Mutating a minibinder against a corrinoid protein

The target is the B12-binding domain of the trimethylamine corrinoid protein from Methanosarcina barkeri.

Target sequence: LGTVAIGTIEGDIHSIGKDIVASMLNIAGFKVVDLGRDVPINTFVEKVKELKPQVVASSALMTTTMVNQIQIEEQLKEAGVRDQVKTMVGGAPVTQDWADKIGADIYGESANDAVAKVKAALNV

Starting binder: MSELLERIARRQEYDLRNFGEALRAAMEARERADGAERARLDRMVRRLLRELAEQVEEDVEELERAQ

Here is the predicted structure of the unmutated complex.
């Protein structure tokens, strides 16, 4: 169905929320490349270039780390690859308003919601 | 302390909701799966359960450090 690269954002060591979403995407038939946790911002960009995934997703479980999701958007633009990928954000403190503010394409409110929205964004 | 407890509560609520969703998705997929795929799905659920248990232990430790 497509490839999703997913990781927990730099500065954030929580893994369970990201792993649950990754598992559900896998069950749904997506190829999931799990980047791990505390993933450097530039690694998200490098993996977009390397894997050319349809979606790159970041999870943040603290308000102090969610600000780093902005840097993913900025560095994808700086690298000239922002238009090649859909960005998804999620995590307990993350909201639709936050996703809109930073320019992310997809806000995953829950694991079910994330899968449904990835399918919708990719017309599958 | 109050801020810490609120953060833990919010994250735990988020994680448990999502785990329930994953469990149901795995159960549905399991109904259509053959033996090898059923075993893979069972291992996936067990792994997520272990991660939840580990996160709970980390929450206890964080609270103990804050005292």
């Amino acid at each position: 169905l497509g490839t999703v690269a997913i990781g927990t954002i730099e500065g954030d060591i929580h893994s369970i929320g990201k792993d649950i979403v990754a598992s559900m995407l896998n069950i749904a038939g997506f190829k999931v490349v799990d980047l791990g946790r505390d993933v450097p911002i530039n690694t998200f960009v490098e993996k977009v270039k390397e894997l050319k995934p349809q979606v790159v997703a970041s999870s943040a479980l603290m308000t102090t780390t969610m600000v780093n999701q902005i840097q993913i958007e900025e560095q994808l633009k700086e690298a000239g690859v922002r238009d090649q990928v859909k960005t998804m954000v999620g995590g307990a403190p993350v909201t639709q308003d936050w996703a809109d503010k930073i320019g992310a394409d997809i806000y995953g409110e829950s694991a079910n919601d994330a899968v449904a929205k990835v399918k919708a964004a990719l017309n599958v | 302390m109050s801020e810490l407890l609120e953060r833990i509560a919010r994250r735990q609520e988020y994680d448990l909701r999502n785990f329930g969703e994953a469990l149901r998705a795995a159960m549905e997929a399991r109904e259509r799966a053959d033996g090898a795929e059923r075993a893979r799905l069972d291992r996936m659920v067990r792994r997520l359960l272990r991660e939840l248990a580990e996160q709970v232990e980390e929450d206890v430790e964080e609270l103990e450090r804050a005292q």

All structures and changes in binding described here come from a computer model's assessment of predicted interfaces, and none has been measured.

The first variant makes Arg10Lys and Tyr14Leu in helix 1 of the starting binder, its parent. Arg10 grazes target Ala92 and Pro93, while Tyr14 rests on target Leu61, Gly91 and Ala92 and hydrogen-bonds to the Gly91 backbone. Predicted binding is essentially unchanged, so the parent stays. Leu14 gives up Leu61 and the hydrogen bond, but Lys10 bonds to the Ala92 backbone and binder Arg17 forms a salt bridge with target Glu109. Gains and losses may cancel.

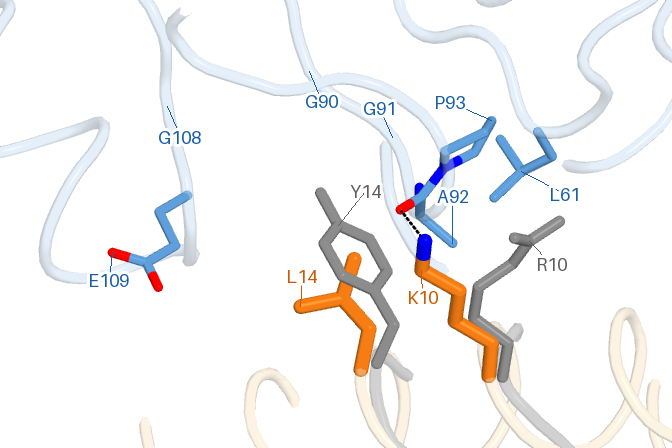
Tyr14Leu and Arg10Lys near target Leu61, Gly91, Ala92 and Pro93, with old side chains gray, new ones orange and target residues blue. Each close-up shows one of several predicted models, with close polar atoms joined by dashes; a bond that most other predictions lack is treated as absent in the text.

The next variant combines Arg11Phe, Phe19Leu and Ala22Ile. Arg11 lies against target His14 and Leu61, Phe19 brushes target Ile20, and Ala22 meets target Met24. This is a far poorer predicted binder and is discarded. It cannot be placed reliably on the target, so there are no contacts to show which mutation is responsible.

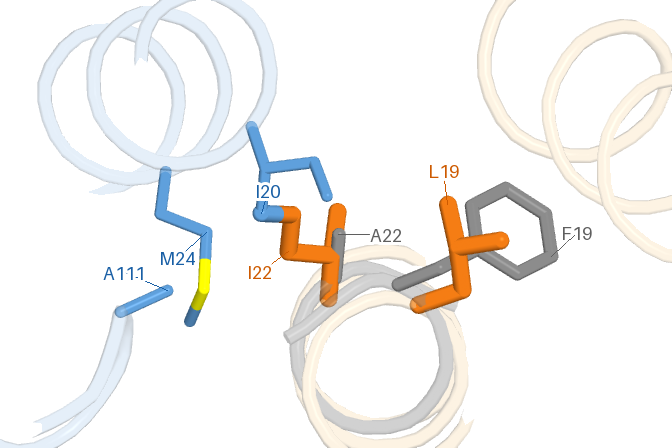
Ala22Ile and Phe19Leu beside target Ile20, Met24 and Ala111.

Glu21Gln in helix 1 is tried with Glu51Ala and Gln55Glu in helix 2. Glu21 hydrogen-bonds to target Ser110 and the backbone of Ala111 and Asn112. Glu51 bonds to target Ser15 and touches Ile16 and the like-charged Asp19, while Gln55 skims target His14 and Ile16. The modelled interface probably deteriorates, and the parent is retained. Gln21 keeps the backbone bonds and Glu55 adds others at target Ser15 and Ile16, but the bonds to both serine side chains disappear. Their loss may outweigh any relief of repulsion near Asp19.

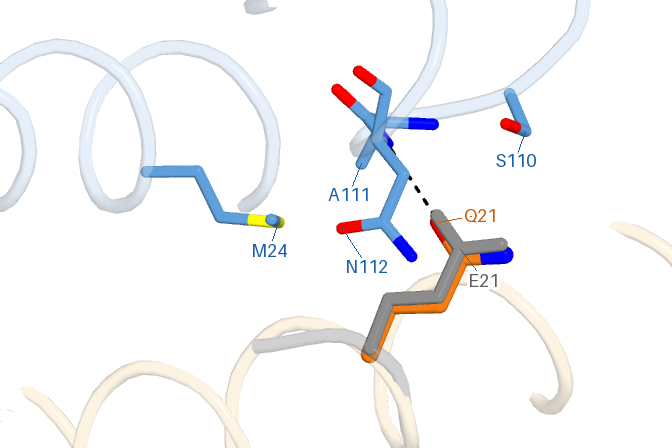
Glu21Gln with target Met24, Ser110, Ala111 and Asn112.

Asp15Leu, on its own, replaces a helix 1 carboxylate that sits against target Ile16. The modelled interface improves greatly, and this variant becomes the parent. Leu15 touches both Ile16 and Leu61 of the target, although binder Arg11 loses target His14. Burying a charge against hydrocarbon strips away its water without offering a partner, so leucine likely removes that cost while adding hydrophobic packing.

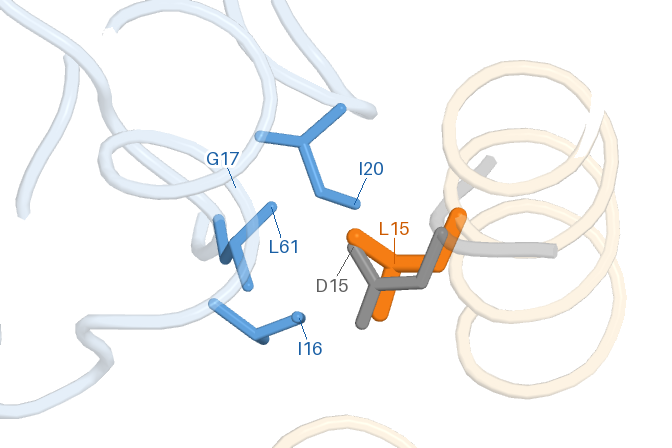
Asp15Leu among target Ile16, Gly17, Ile20 and Leu61.

Leu15Asn and Arg17Gln then alter that leucine and an arginine now resting on target Ser110. The pair is expected to reduce affinity sharply and is dropped. Asn15 makes only glancing contacts around target Ile16 and Leu61, Gln17 hardly reaches Ser110, and binder Glu21 loses its bond to that serine. A polar amide probably suits the hydrophobic patch poorly, though either mutation could contribute.

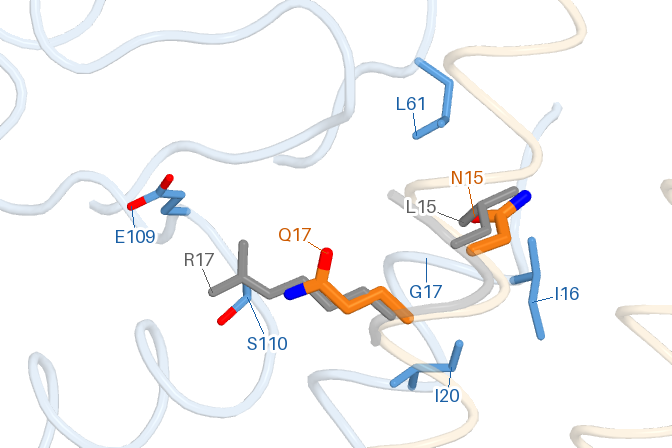
Leu15Asn and Arg17Gln near target Ile16, Leu61, Glu109 and Ser110.

Tyr14Val, Met44Ser and Leu48Tyr involve both helices. Tyr14 covers target Leu61, Gly91 and Ala92, Met44 lies along target Ser23, Asn26 and Ile27, and Leu48 meets target Asp19 and Ile20. The result is a much poorer predicted binder, leaving the parent in place. No dependable binding position emerges. Shrinking two interface side chains while enlarging a third may spoil the fit, but that is conjecture.

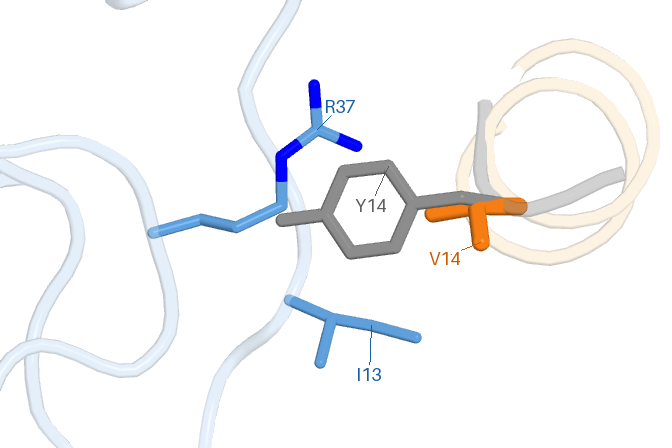
Tyr14Val, with the parent superimposed on the variant's pose and target Ile13 and Arg37 drawn.

Arg7Glu and Glu64Arg reverse one charge on each helix, at positions with no persistent target contact. The modelled interface improves, and both mutations join Leu15 in the parent. Glu7 hydrogen-bonds to the backbone of target Thr63, while Arg64 still has no stable partner on the target. A carboxylate readily accepts a bond from a backbone amide, which could explain the gain, but neither mutation is tested alone.

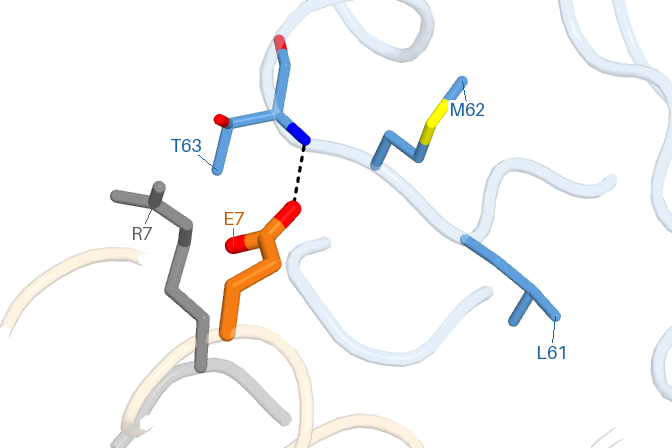
Arg7Glu beside target Leu61, Met62 and Thr63.

Another variant carries Tyr14Phe, Leu15Asp and Gln55Glu. In the parent, Tyr14 bonds to the target Gly91 backbone, Leu15 spans target Ile16 and Leu61, and Gln55 touches that same Ile16. The variant is a poorer predicted binder and is set aside. Phe14 preserves the ring's packing without the hydrogen bond, and Asp15 no longer reaches Leu61. Glu55 again bonds to the target backbone at Ser15 and Ile16, apparently too little to make up for the missing hydroxyl and the returning charge.

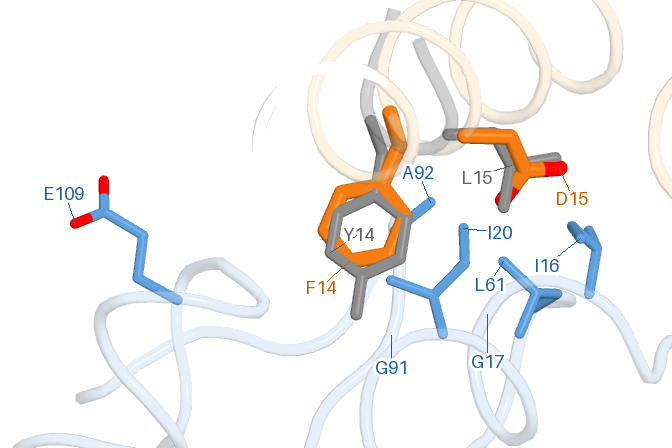
Tyr14Phe and Leu15Asp with target Ile16, Leu61, Gly91 and Ala92.

Met1Ser changes the binder's first residue, which has no lasting contact with the target. It is expected to reduce affinity greatly and is not kept. The variant's position on the target becomes uncertain, a result the parent's contacts do not explain.

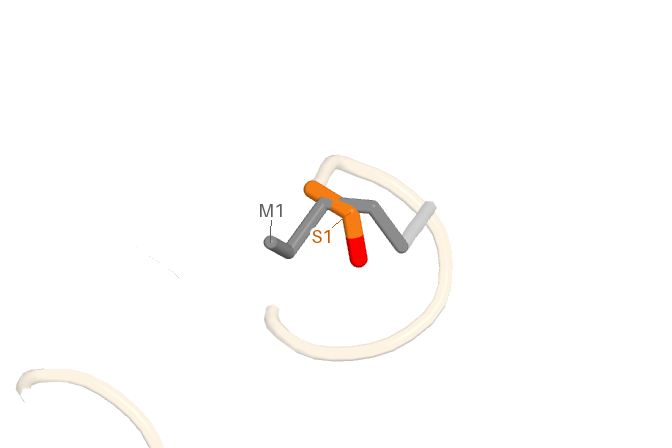
Met1Ser, with the parent superimposed on the variant's pose and no target residue near enough to draw.

Ala9Val comes paired with Asn18Met. Ala9 makes no regular target contact, whereas Asn18 sits against target Ile20, Ser110 and Ala111 and bonds to the Ala111 backbone. Predicted affinity holds about level, and the parent remains. Met18 loses that bond but extends to target Gly17 and Val21, while binder Met44 loses target Asn26. Broader packing seems to be a roughly even trade for the hydrogen bond.

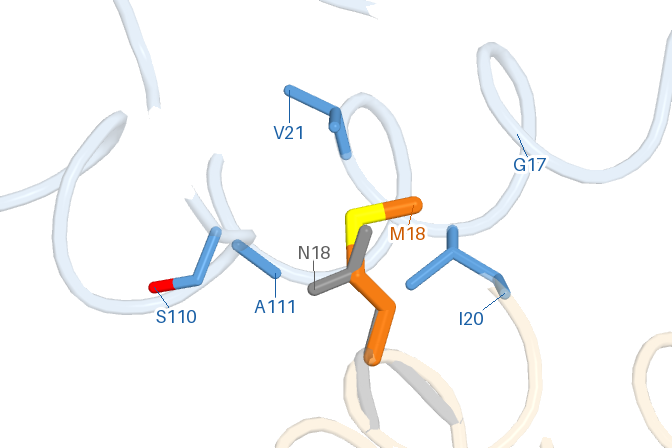
Asn18Met among target Gly17, Ile20, Val21, Ser110 and Ala111.

Met44Ala, Leu48Asn and Glu51Gln run along helix 2, where the original residues follow the target helix from Ile27 back to Ser15. The modelled interface deteriorates badly, so none is adopted. Gln51 bonds to target Ser15 and Asp19, but Ala44 falls out of contact, Asn48 retains only target Ile20, and binder Arg40 loses its bond to target Asn26. The lost hydrophobic packing likely matters more than the new polar contacts.

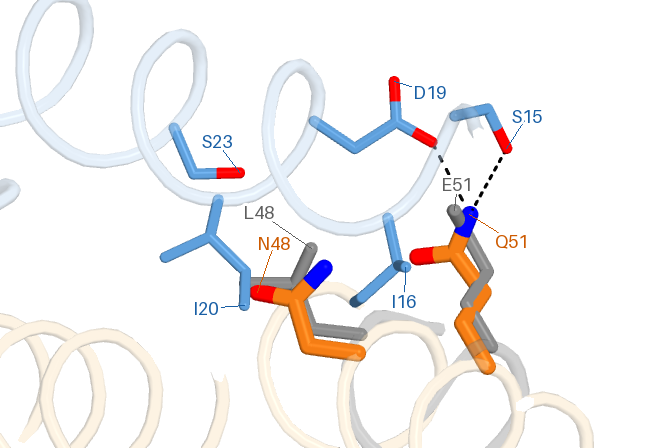
Glu51Gln and Leu48Asn facing target Ser15, Ile16, Asp19, Ile20 and Ser23.

Asn18Met returns with Arg38Ala, replacing the asparagine bonded to target Ala111 and a helix 2 arginine with no consistent target partner. There is little change in predicted binding, and the parent stands. Met18 again reaches target Gly17 and Val21, and Ala38 adds no contact, supporting the idea of an even exchange at binder position 18.

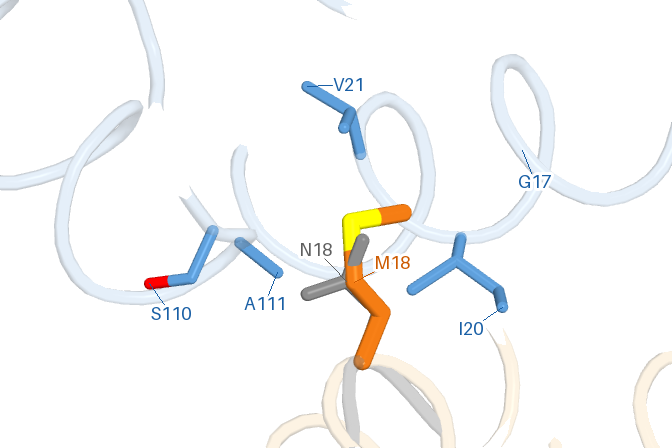
Asn18Met with target Gly17, Ile20, Val21, Ser110 and Ala111.

Glu7Ser, Arg11Tyr and Leu15Trp alter one face of helix 1. Glu7 bonds to target Thr63, Arg11 leans on target Leu61, and Leu15 contacts target Ile16 and Leu61. Together they make a far poorer predicted binder, which is rejected. No trustworthy arrangement of the complex is found. Two bulky rings might crowd Leu61, but there are no contacts to confirm this.

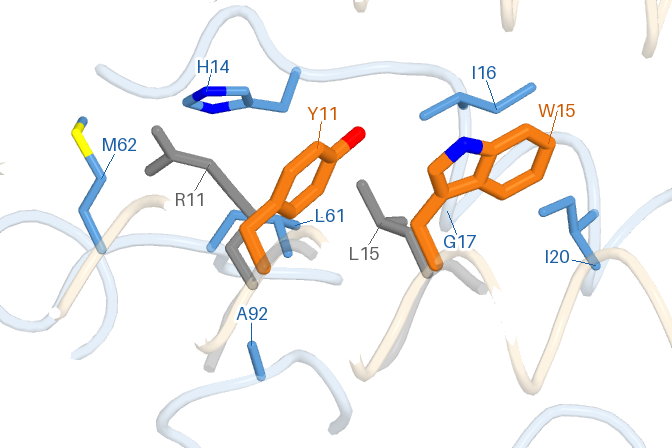
Arg11Tyr and Leu15Trp near target His14, Ile16, Ile20 and Leu61.

Glu7Ser is also tried with Leu48Lys and Leu52Phe. Besides the glutamate bonded to target Thr63, these replace Leu48, on target Asp19 and Ile20, and Leu52, which just reaches target Ile16. A large reduction in affinity is predicted, and the parent is unchanged. Ser7 loses its contact and Phe52 still only grazes Ile16. Lys48 bonds to target Ser23, but binder Arg40 and Met44 let go of target Asn26, and binder Glu51 loses its bond to target Ser15. A charge beside Ile20 may unsettle helix 2, compounding the loss at Thr63.

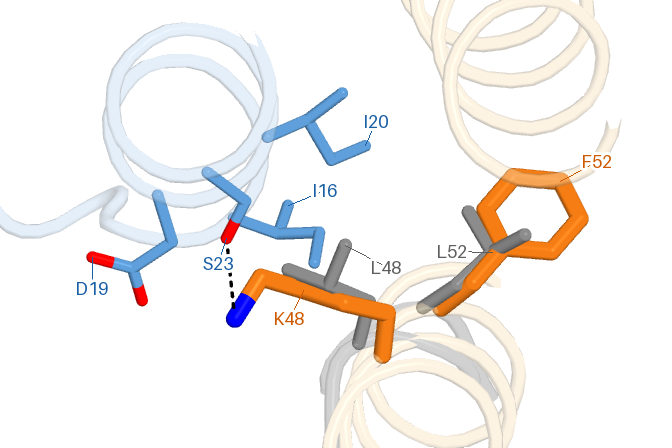
Leu48Lys and Leu52Phe beside target Ile16, Asp19, Ile20 and Ser23.

Ile8Val, Asn18Met and Ala22Leu all fall in helix 1. Ile8 has no sustained target contact, Asn18 bonds to target Ala111, and Ala22 touches target Met24. The combination is expected to enhance affinity slightly and becomes the parent. Val8 stays out of contact, Met18 packs as in the earlier variants, Leu22 covers target Ser23 as well as Met24, and binder Leu48 gains target Ile16. Binder Ala25 and Met44 lose target Ile27 and Asn26, respectively. Since the other Met18 variants are neutral, the larger Leu22 is a plausible source of the gain, although no variant isolates it.

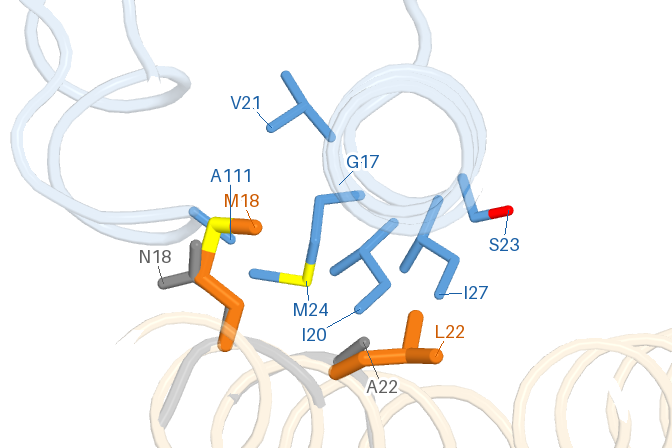
Asn18Met and Ala22Leu with target Ile20, Val21, Ser23, Met24 and Ala111.

This variant is the best overall. It carries Arg7Glu, Ile8Val, Asp15Leu, Asn18Met, Ala22Leu and Glu64Arg, has a confidently modelled interface, and is a far better predicted binder than the starting design.

Final binder: MSELLEEVARRQEYLLRMFGELLRAAMEARERADGAERARLDRMVRRLLRELAEQVEEDVEELRRAQ

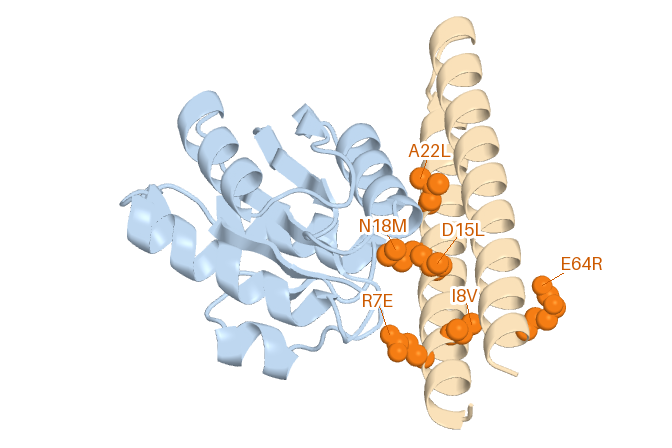
The final complex, with the target pale blue, the binder pale orange and side chains that differ from the start as orange spheres.

Against this target, the predictions favor a hydrophobic center with hydrogen bonds around it. The clearest preference is for leucine at binder position 15, bridging target Ile16 and Leu61. Binder Leu22, Met44 and Leu48 continue the nonpolar surface along the target helix toward Ile27, while position 18 accepts either methionine or asparagine. Around these, the favored design uses Tyr14 to bond to target Gly91, Glu7 to target Thr63, Glu21 to target Ser110 through Asn112, Arg40 to target Asn26, and Glu51 to target Ser15.

The predictions argue most directly against aspartate at binder position 15. With less certainty, because the mutations come in groups, they also disfavor asparagine there, large aromatics at positions 11 and 15, small residues at 44, and polar or charged replacements for Leu48. They favor preserving the central packing, since extra hydrogen bonds elsewhere do not rescue the variants that give it up.